Mutating an antibody against the nucleoid-associated protein KKB10_03120

The target is the bacterial nucleoid-associated protein KKB10_03120, or possibly one domain of it: MSMFNKLKEVKDMRDQAKQLQNQLSQESVMTSSEGGKINLVMDGNQTVVSLDINPELLTPDKKEELEKGLRNVFNEAVKKIQRVIAQKMQAGNFKMPNLG

The starting binder is an antibody Fv: VH: EVQLQESGPSLVKPSQTLSLTCSVTGDSITSGLLSWIRKFPGNKLEYMGYIFKDGVTRYHPSLKSRISITRDTSKNQHYLQLSSVTTEDTATYYCANNHLKYWGEGTLVTVSA VL: DIVLTQSPATLSVTPGDSVSLSCRASQSVYKALHWYQQKSHESPRLLIKYVSTLESGIPSRFSGSGSGTDFTLSINSVETEDFGMYFCQQDEVIPYTFGGGTKLEIK

This is the structural model for those sequences.
Amino acid sequence: MSMFNKLKEVKDMRDQAKQLQNQLSQESVMTSSEGGKINLVMDGNQTVVSLDINPELLTPDKKEELEKGLRNVFNEAVKKIQRVIAQKMQAGNFKMPNLG
Amino acid sequence: EVQLQESGPSLVKPSQTLSLTCSVTGDSITSGLLSWIRKFPGNKLEYMGYIFKDGVTRYHPSLKSRISITRDTSKNQHYLQLSSVTTEDTATYYCANNHLKYWGEGTLVTVSA
Amino acid sequence: DIVLTQSPATLSVTPGDSVSLSCRASQSVYKALHWYQQKSHESPRLLIKYVSTLESGIPSRFSGSGSGTDFTLSINSVETEDFGMYFCQQDEVIPYTFGGGTKLEIK
Repeated sequence: MSMFNKLKEVKDMRDQAKQLQNQLSQESVMTSSEGGKINLVMDGNQTVVSLDINPELLTPDKKEELEKGLRNVFNEAVKKIQRVIAQKMQAGNFKMPNLG
Repeated sequence: EVQLQESGPSLVKPSQTLSLTCSVTGDSITSGLLSWIRKFPGNKLEYMGYIFKDGVTRYHPSLKSRISITRDTSKNQHYLQLSSVTTEDTATYYCANNHLKYWGEGTLVTVSA
Repeated sequence: DIVLTQSPATLSVTPGDSVSLSCRASQSVYKALHWYQQKSHESPRLLIKYVSTLESGIPSRFSGSGSGTDFTLSINSVETEDFGMYFCQQDEVIPYTFGGGTKLEIK
């Protein structure tokens, strides 16, 4: 295999990875915790695209509530986005890149 | 207590853009998330989309080409624009906050020639 | 889109009766299923979040159950103030969707 063919294969794989990332970024979920005081939006690449914390939780006496709420909202978002991705793959709604 | 109020014209002509304002008042805006929902004649509810406090939006796919949700955080106002309306867009429009716990009173918008 | 099918469409009862309202999802929404009440000329009111968690200020005669695709709202001993529309709503998958509603009316 020539050096030019190897470079083309690497470029093609990188382009396909970017295409998948772009598809995944169009999927999103929202979760909340602490009665709506903490809200998070996560995309299909598991990137947190938005986070909102009610300022009443930004005091020292609310530290444990904030920490618990953040763990809950993040972990729930990961589970939820994984379910959404799995459901779309099962339904054939993703353009899978050519891995072949 | 959080209070939301929709405002805007009650009559819009076909092919025009429907524009509504949601004003939010109260001691706590717990999420900075605002949703727009509409109720059609016949009691059908449709979730139109939301805007998060940093400007991130998500729209119903059937509306994606016609809808825009924006906000002005200094005025504590959120805006809905729906372009190219038809009589099928006649509905009562609501804004809602905090995972649909706090709702505005709703405003009826009629699309008619 | 996830379709939420509510049944019955109309339920006629006498105050004091106990009732159950059904919501069926076209695919699993896990526990991301919520119940709203809407009376004439009022905005929707959140009753139950995440299948079974009663919202603050809602009477204990309301309860919810189910998971996955089949969900139930129960009202023990309906009171005159309970008549109106009831909607289920899912927020598992965008677009979020509402059921078609069940009208609870006096017999």

The site has two parts. The heavy chain faces target strands carrying S28, M30, S32, N39, V41 and V49 through D52, while the light chain meets a target helix carrying K80, R83, V84 and Q87. Binder residues are labelled heavy or light and numbered sequentially along each chain; unlabelled residues belong to the target.

All structures and binding changes here are computed, and none has been checked by measurement. Each variant is built on and compared with the best design so far, called the reference.

Q: What does heavy K53R + H99N do?

A: It is predicted to be beneficial and becomes the reference. In CDR-H2, arginine keeps the lysine's salt bridge to D52. In CDR-H3, heavy H99 packed against M30 and S32 and hydrogen-bonded to S32 and N39, whereas asparagine finds no lasting partner. These contacts do not explain the gain, and neither mutation can be credited alone.

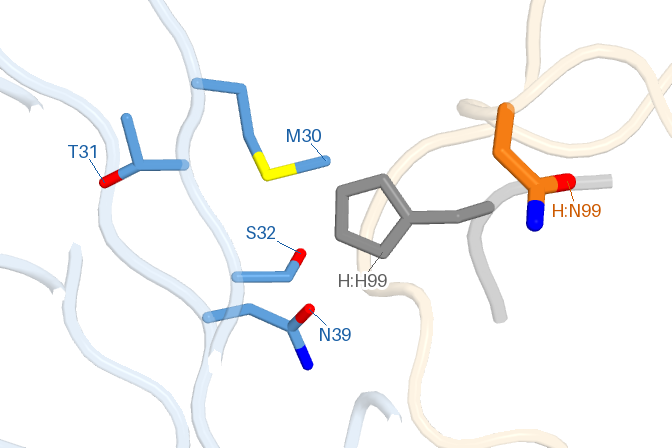
Heavy H99N beside target M30, T31, S32 and N39, with the old side chain in gray, the new one in orange and target residues in blue. Only one of the repeated predictions is pictured each time, with dashes for its possible hydrogen bonds; the text goes by what most predictions agree on, which may be fewer bonds.

Q: How does heavy F52Y + light Y30F fare?

A: It ranks far worse. Heavy F52 rests on N39, V41 and S50, and light Y30, in CDR-L1, lies against R83. One ring gains a hydroxyl and the other loses one, and the complex can no longer be modelled reliably. Either change could be responsible.

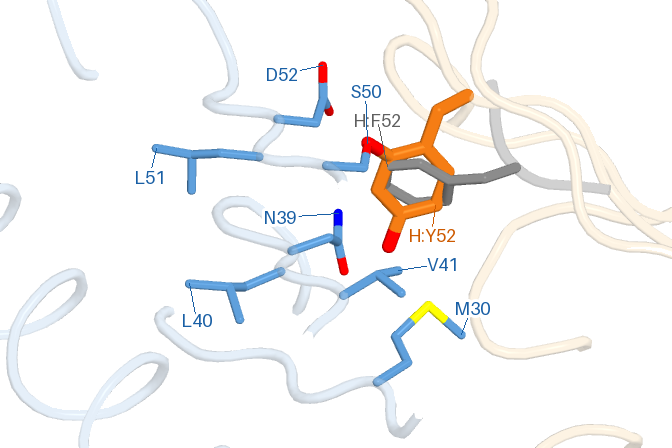
Heavy F52Y with target M30, N39, L40, V41 and S50 through D52.

Q: What about heavy V56Y?

A: It is predicted to strengthen binding and is carried forward. The CDR-H2 valine reached only V49, while tyrosine spreads across V41, V49 and S50. A broad ring plausibly covers this largely nonpolar strand surface better than a short branched side chain. Heavy N99 also picks up a hydrogen bond to S32.

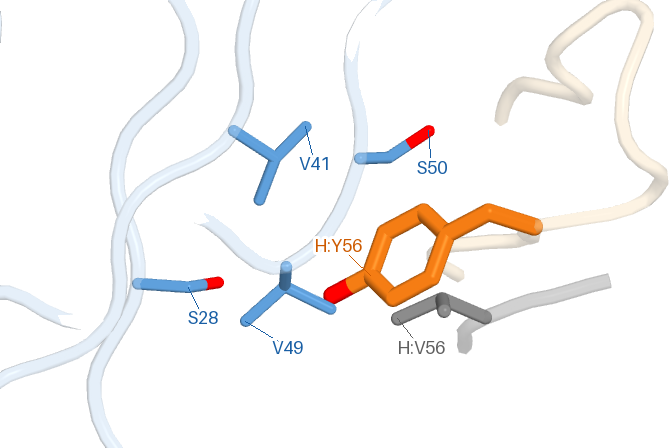
Heavy V56Y with target S28, V41, V49 and S50.

Q: What happens with heavy R53K + Y56G?

A: The predicted loss is large. Lysine retains the D52 salt bridge but loses the arginine's packing there, and glycine has no side chain to cover V41, V49 and S50. A new salt bridge from light D91 to K80 does not compensate. Losing the ring is the likelier cause, though the pair does not isolate it.

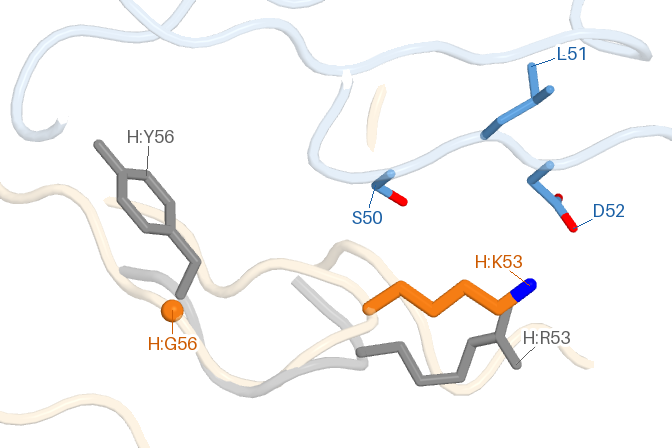
Heavy R53K + Y56G near target S50, L51 and D52, with the old binder laid onto the new pose.

Q: And heavy Y56D?

A: It is predicted to be deleterious. Aspartate trades the ring's packing for a hydrogen bond to S50, while heavy D54 loses its own bond to that serine. The binder seems to swap one polar contact for another and leave the target's valines less covered.

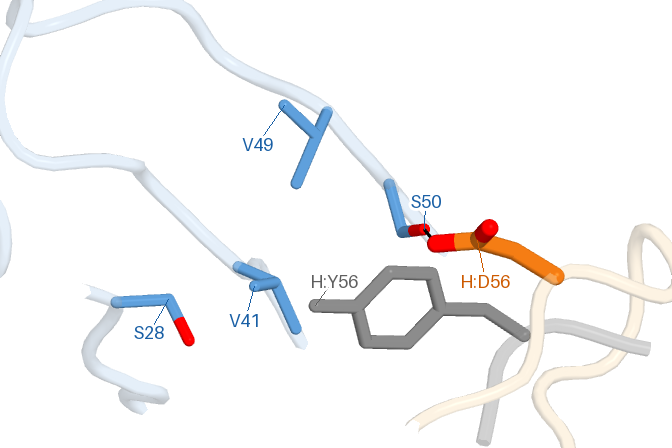
Heavy Y56D with target S28, V41, V49 and S50.

Q: How does heavy Y56I + N99Q compare?

A: The calculation disfavors it. Isoleucine packs against S50 but misses V41 and V49, and the longer glutamine leans on S32 where asparagine made a hydrogen bond. Both could contribute, but the result suggests that heavy position 56 needs a ring's reach as well as hydrophobicity.

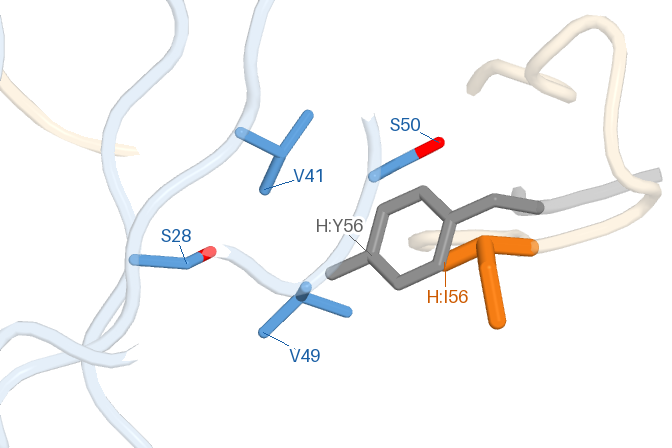
Heavy Y56I with target S28, V41, V49 and S50.

Q: What does heavy T30D + light Y30T do?

A: It ranks worse. Heavy T30, in CDR-H1, had no persistent contact, and aspartate only grazes N54. Threonine at light position 30 still meets R83, but presumably offers the long arginine less surface than tyrosine does. The two effects cannot be separated.

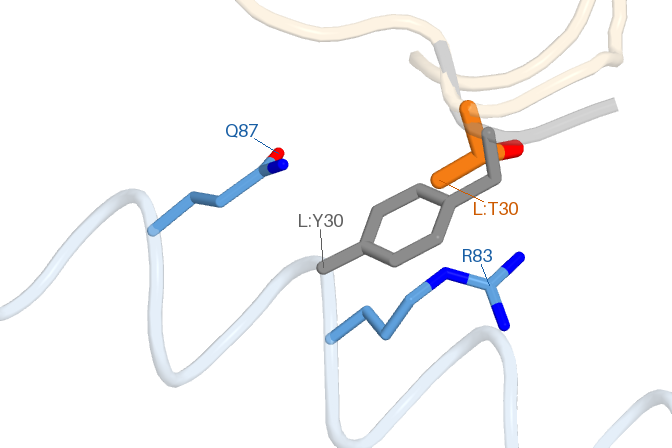
Light Y30T with target R83 and Q87.

Q: What about heavy F52Y + Y56L?

A: It is strongly disfavored by the calculation, which finds no dependable binding mode. In the reference, heavy F52 covers M30, N39, V41 and S50, next to heavy Y56 on V41, V49 and S50. Both variants containing heavy F52Y fare badly, so there may be no room for its hydroxyl, although each carries a second mutation.

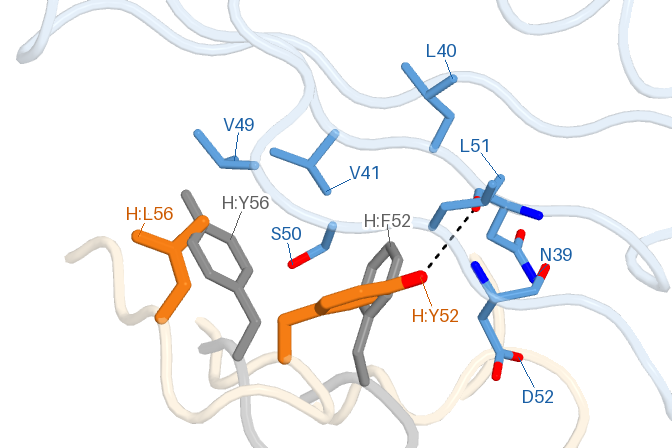
Heavy F52Y + Y56L with target N39, L40, V41 and V49 through D52.

Q: How does light V93A fare?

A: It is predicted to be neutral, so the reference stays. This CDR-L3 valine only brushes V84 and Q87, and alanine still brushes V84, so there was probably little to lose. The salt bridge from heavy R53 to D52 also drops out of this model, without an evident penalty.

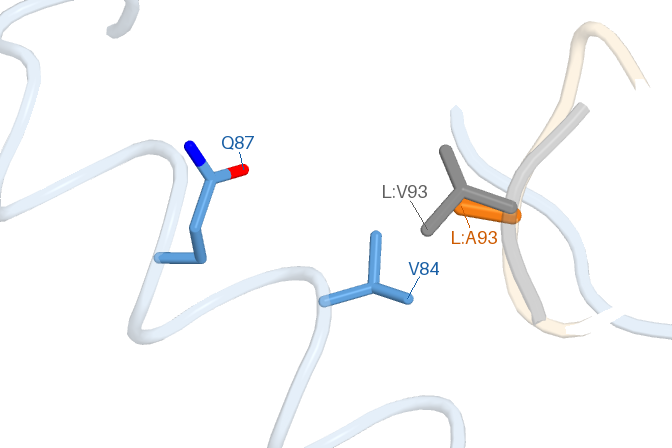
Light V93A with target V84 and Q87.

Q: And heavy Y50F + light V93F?

A: It ranks about the same and is not kept. Heavy Y50, in CDR-H2, made glancing contact with M30 and V41, and phenylalanine settles against V41. Light F93 packs on V84 and Q87 more fully than valine did. Closer packing here brings no net predicted gain, for reasons the contacts do not reveal.

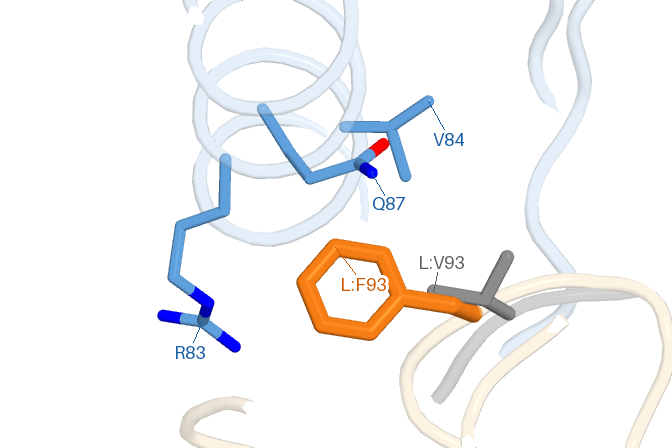
Light V93F with target R83, V84 and Q87.

Q: What happens with heavy D54T + light E92A?

A: It is predicted to weaken binding greatly. Heavy D54 hydrogen-bonds to S50, while light E92, in CDR-L3, lies against K80 and forms a salt bridge with R83. With both carboxylates gone, the binder's placement becomes uncertain. Losing a polar anchor on each part of the site may be the cause, but their shares are unknown.

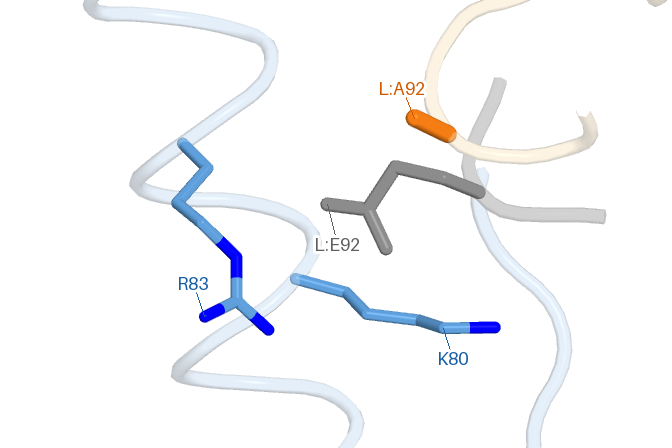
Light E92A with target K80 and R83.

Q: How does light Y30W + E92P compare?

A: It ranks far worse, again without a trustworthy model of the complex. Both original residues engage R83. Tryptophan is bulkier than tyrosine, and proline removes the negative charge while constraining the loop's backbone. Either could disturb the fit against the helix.

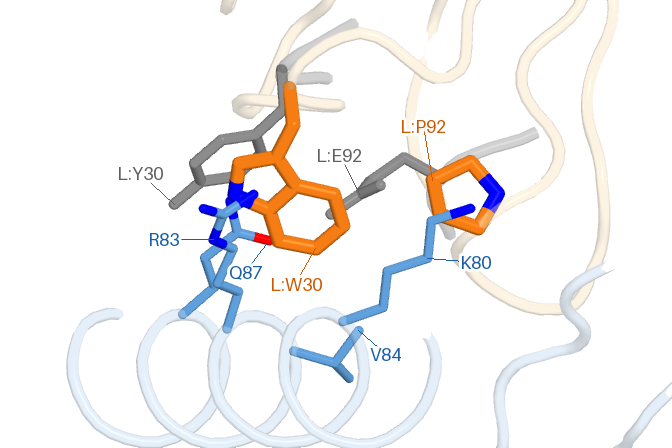
Light Y30W + E92P with target K80, R83, V84 and Q87.

Q: What does heavy S28N + G32D do?

A: The result is a predicted loss. In CDR-H1, heavy position 28 stays out of steady contact with either side chain. Heavy G32 hydrogen-bonded to D52 through its backbone, and aspartate instead puts a negative charge beside that acidic residue. Repulsion is a plausible cause, though the mutation is not tested alone.

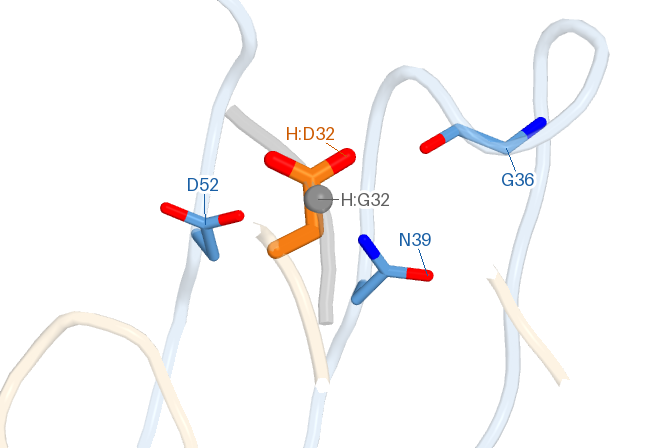
Heavy G32D with target G36, N39 and D52.

Q: What about light Y30K?

A: It is predicted to be strongly deleterious, and no convincing bound arrangement emerges. As a lone mutation, it ties the loss to this position. Tyrosine offers R83 a flat, neutral surface, whereas lysine brings a positive charge that the arginine would be expected to repel.

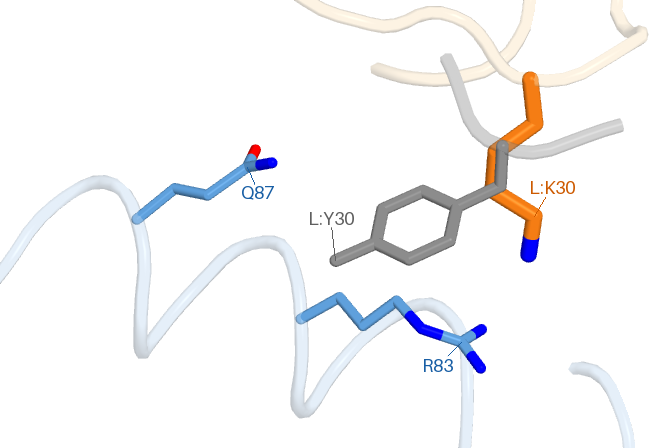
Light Y30K with target R83 and Q87.

Q: How does heavy G32H + light S28L fare?

A: It ranks worse. Histidine packs against D52 and hydrogen-bonds to it, in place of the glycine's backbone bond. In CDR-L1, leucine keeps the serine's backbone hydrogen bond to Q87. The contacts show no obvious defect. Heavy position 32 may prefer having no side chain, but both replacements tried there come with another mutation.

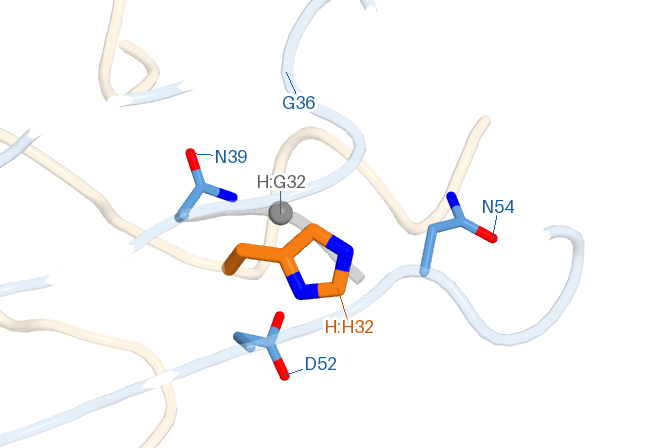
Heavy G32H with target G36, N39, D52 and N54.

Q: And heavy L33V + R58K?

A: It gives a large predicted gain and becomes the reference. In CDR-H1, valine keeps the leucine's packing on M30 and also meets N39. In CDR-H2, lysine preserves the arginine's hydrogen bond to S28. The smaller side chains may let the heavy chain sit more snugly on the strands, but such modest contact changes do not fully explain the gain or assign it to either mutation.

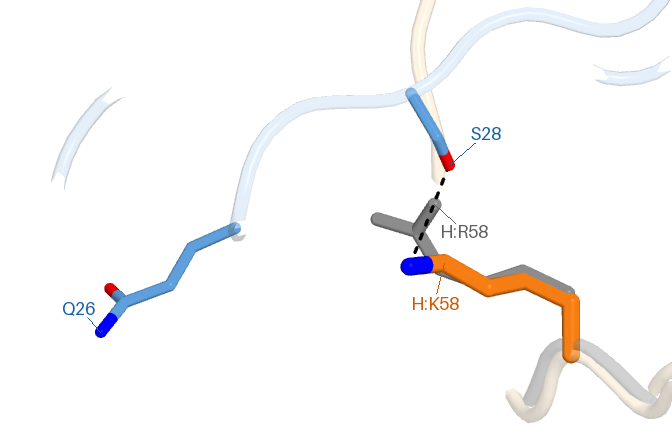
Heavy R58K with target Q26 and S28.

The best design overall carries heavy L33V + K53R + V56Y + R58K + H99N. It ranks far better than the start, and its interface is predicted with confidence: VH: EVQLQESGPSLVKPSQTLSLTCSVTGDSITSGVLSWIRKFPGNKLEYMGYIFRDGYTKYHPSLKSRISITRDTSKNQHYLQLSSVTTEDTATYYCANNNLKYWGEGTLVTVSA VL: DIVLTQSPATLSVTPGDSVSLSCRASQSVYKALHWYQQKSHESPRLLIKYVSTLESGIPSRFSGSGSGTDFTLSINSVETEDFGMYFCQQDEVIPYTFGGGTKLEIK

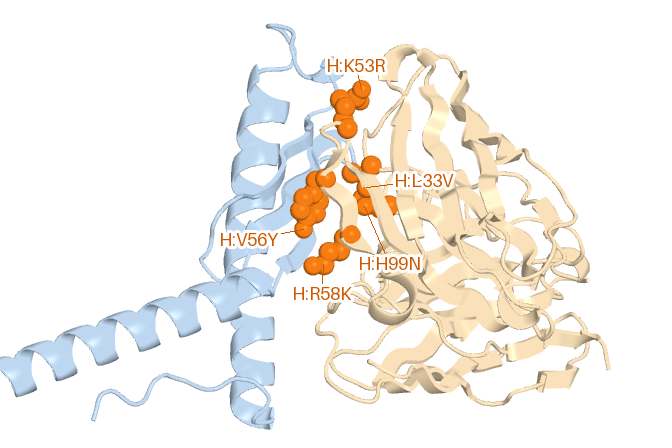
The whole final complex, with the target in pale blue, the binder in pale orange and side chains that differ from the start as orange spheres.

On this target's strands, the predictions favor a nonpolar, largely aromatic center: heavy F52 over the surface around V41, heavy Y56 across V41, V49 and S50, and a compact heavy V33 against M30 and N39. Tyrosine at heavy position 56 is the only gain traced to a single mutation. Around that center they favor polar partners, with heavy R53 at D52, heavy D54 at S50, heavy K58 at S28 and heavy N99 at S32. Heavy N98 adds a hydrogen bond to the backbone of G35.

On the basic helix, they favor tyrosine at light position 30 against R83, and an acidic light E92 beside K80 and R83. Light Q27 and the backbone of light S28 bond to Q87, and the backbone of light D91 bonds to K80. Light position 93 appears tolerant of both small and large nonpolar side chains.

The predictions argue against a positive charge at light position 30 and against smaller, nonaromatic residues at heavy position 56. On the weaker evidence of paired mutations, they also disfavor a hydroxyl on heavy F52, replacing heavy G32, especially with an acid next to D52, and giving up the carboxylates of heavy D54 and light E92.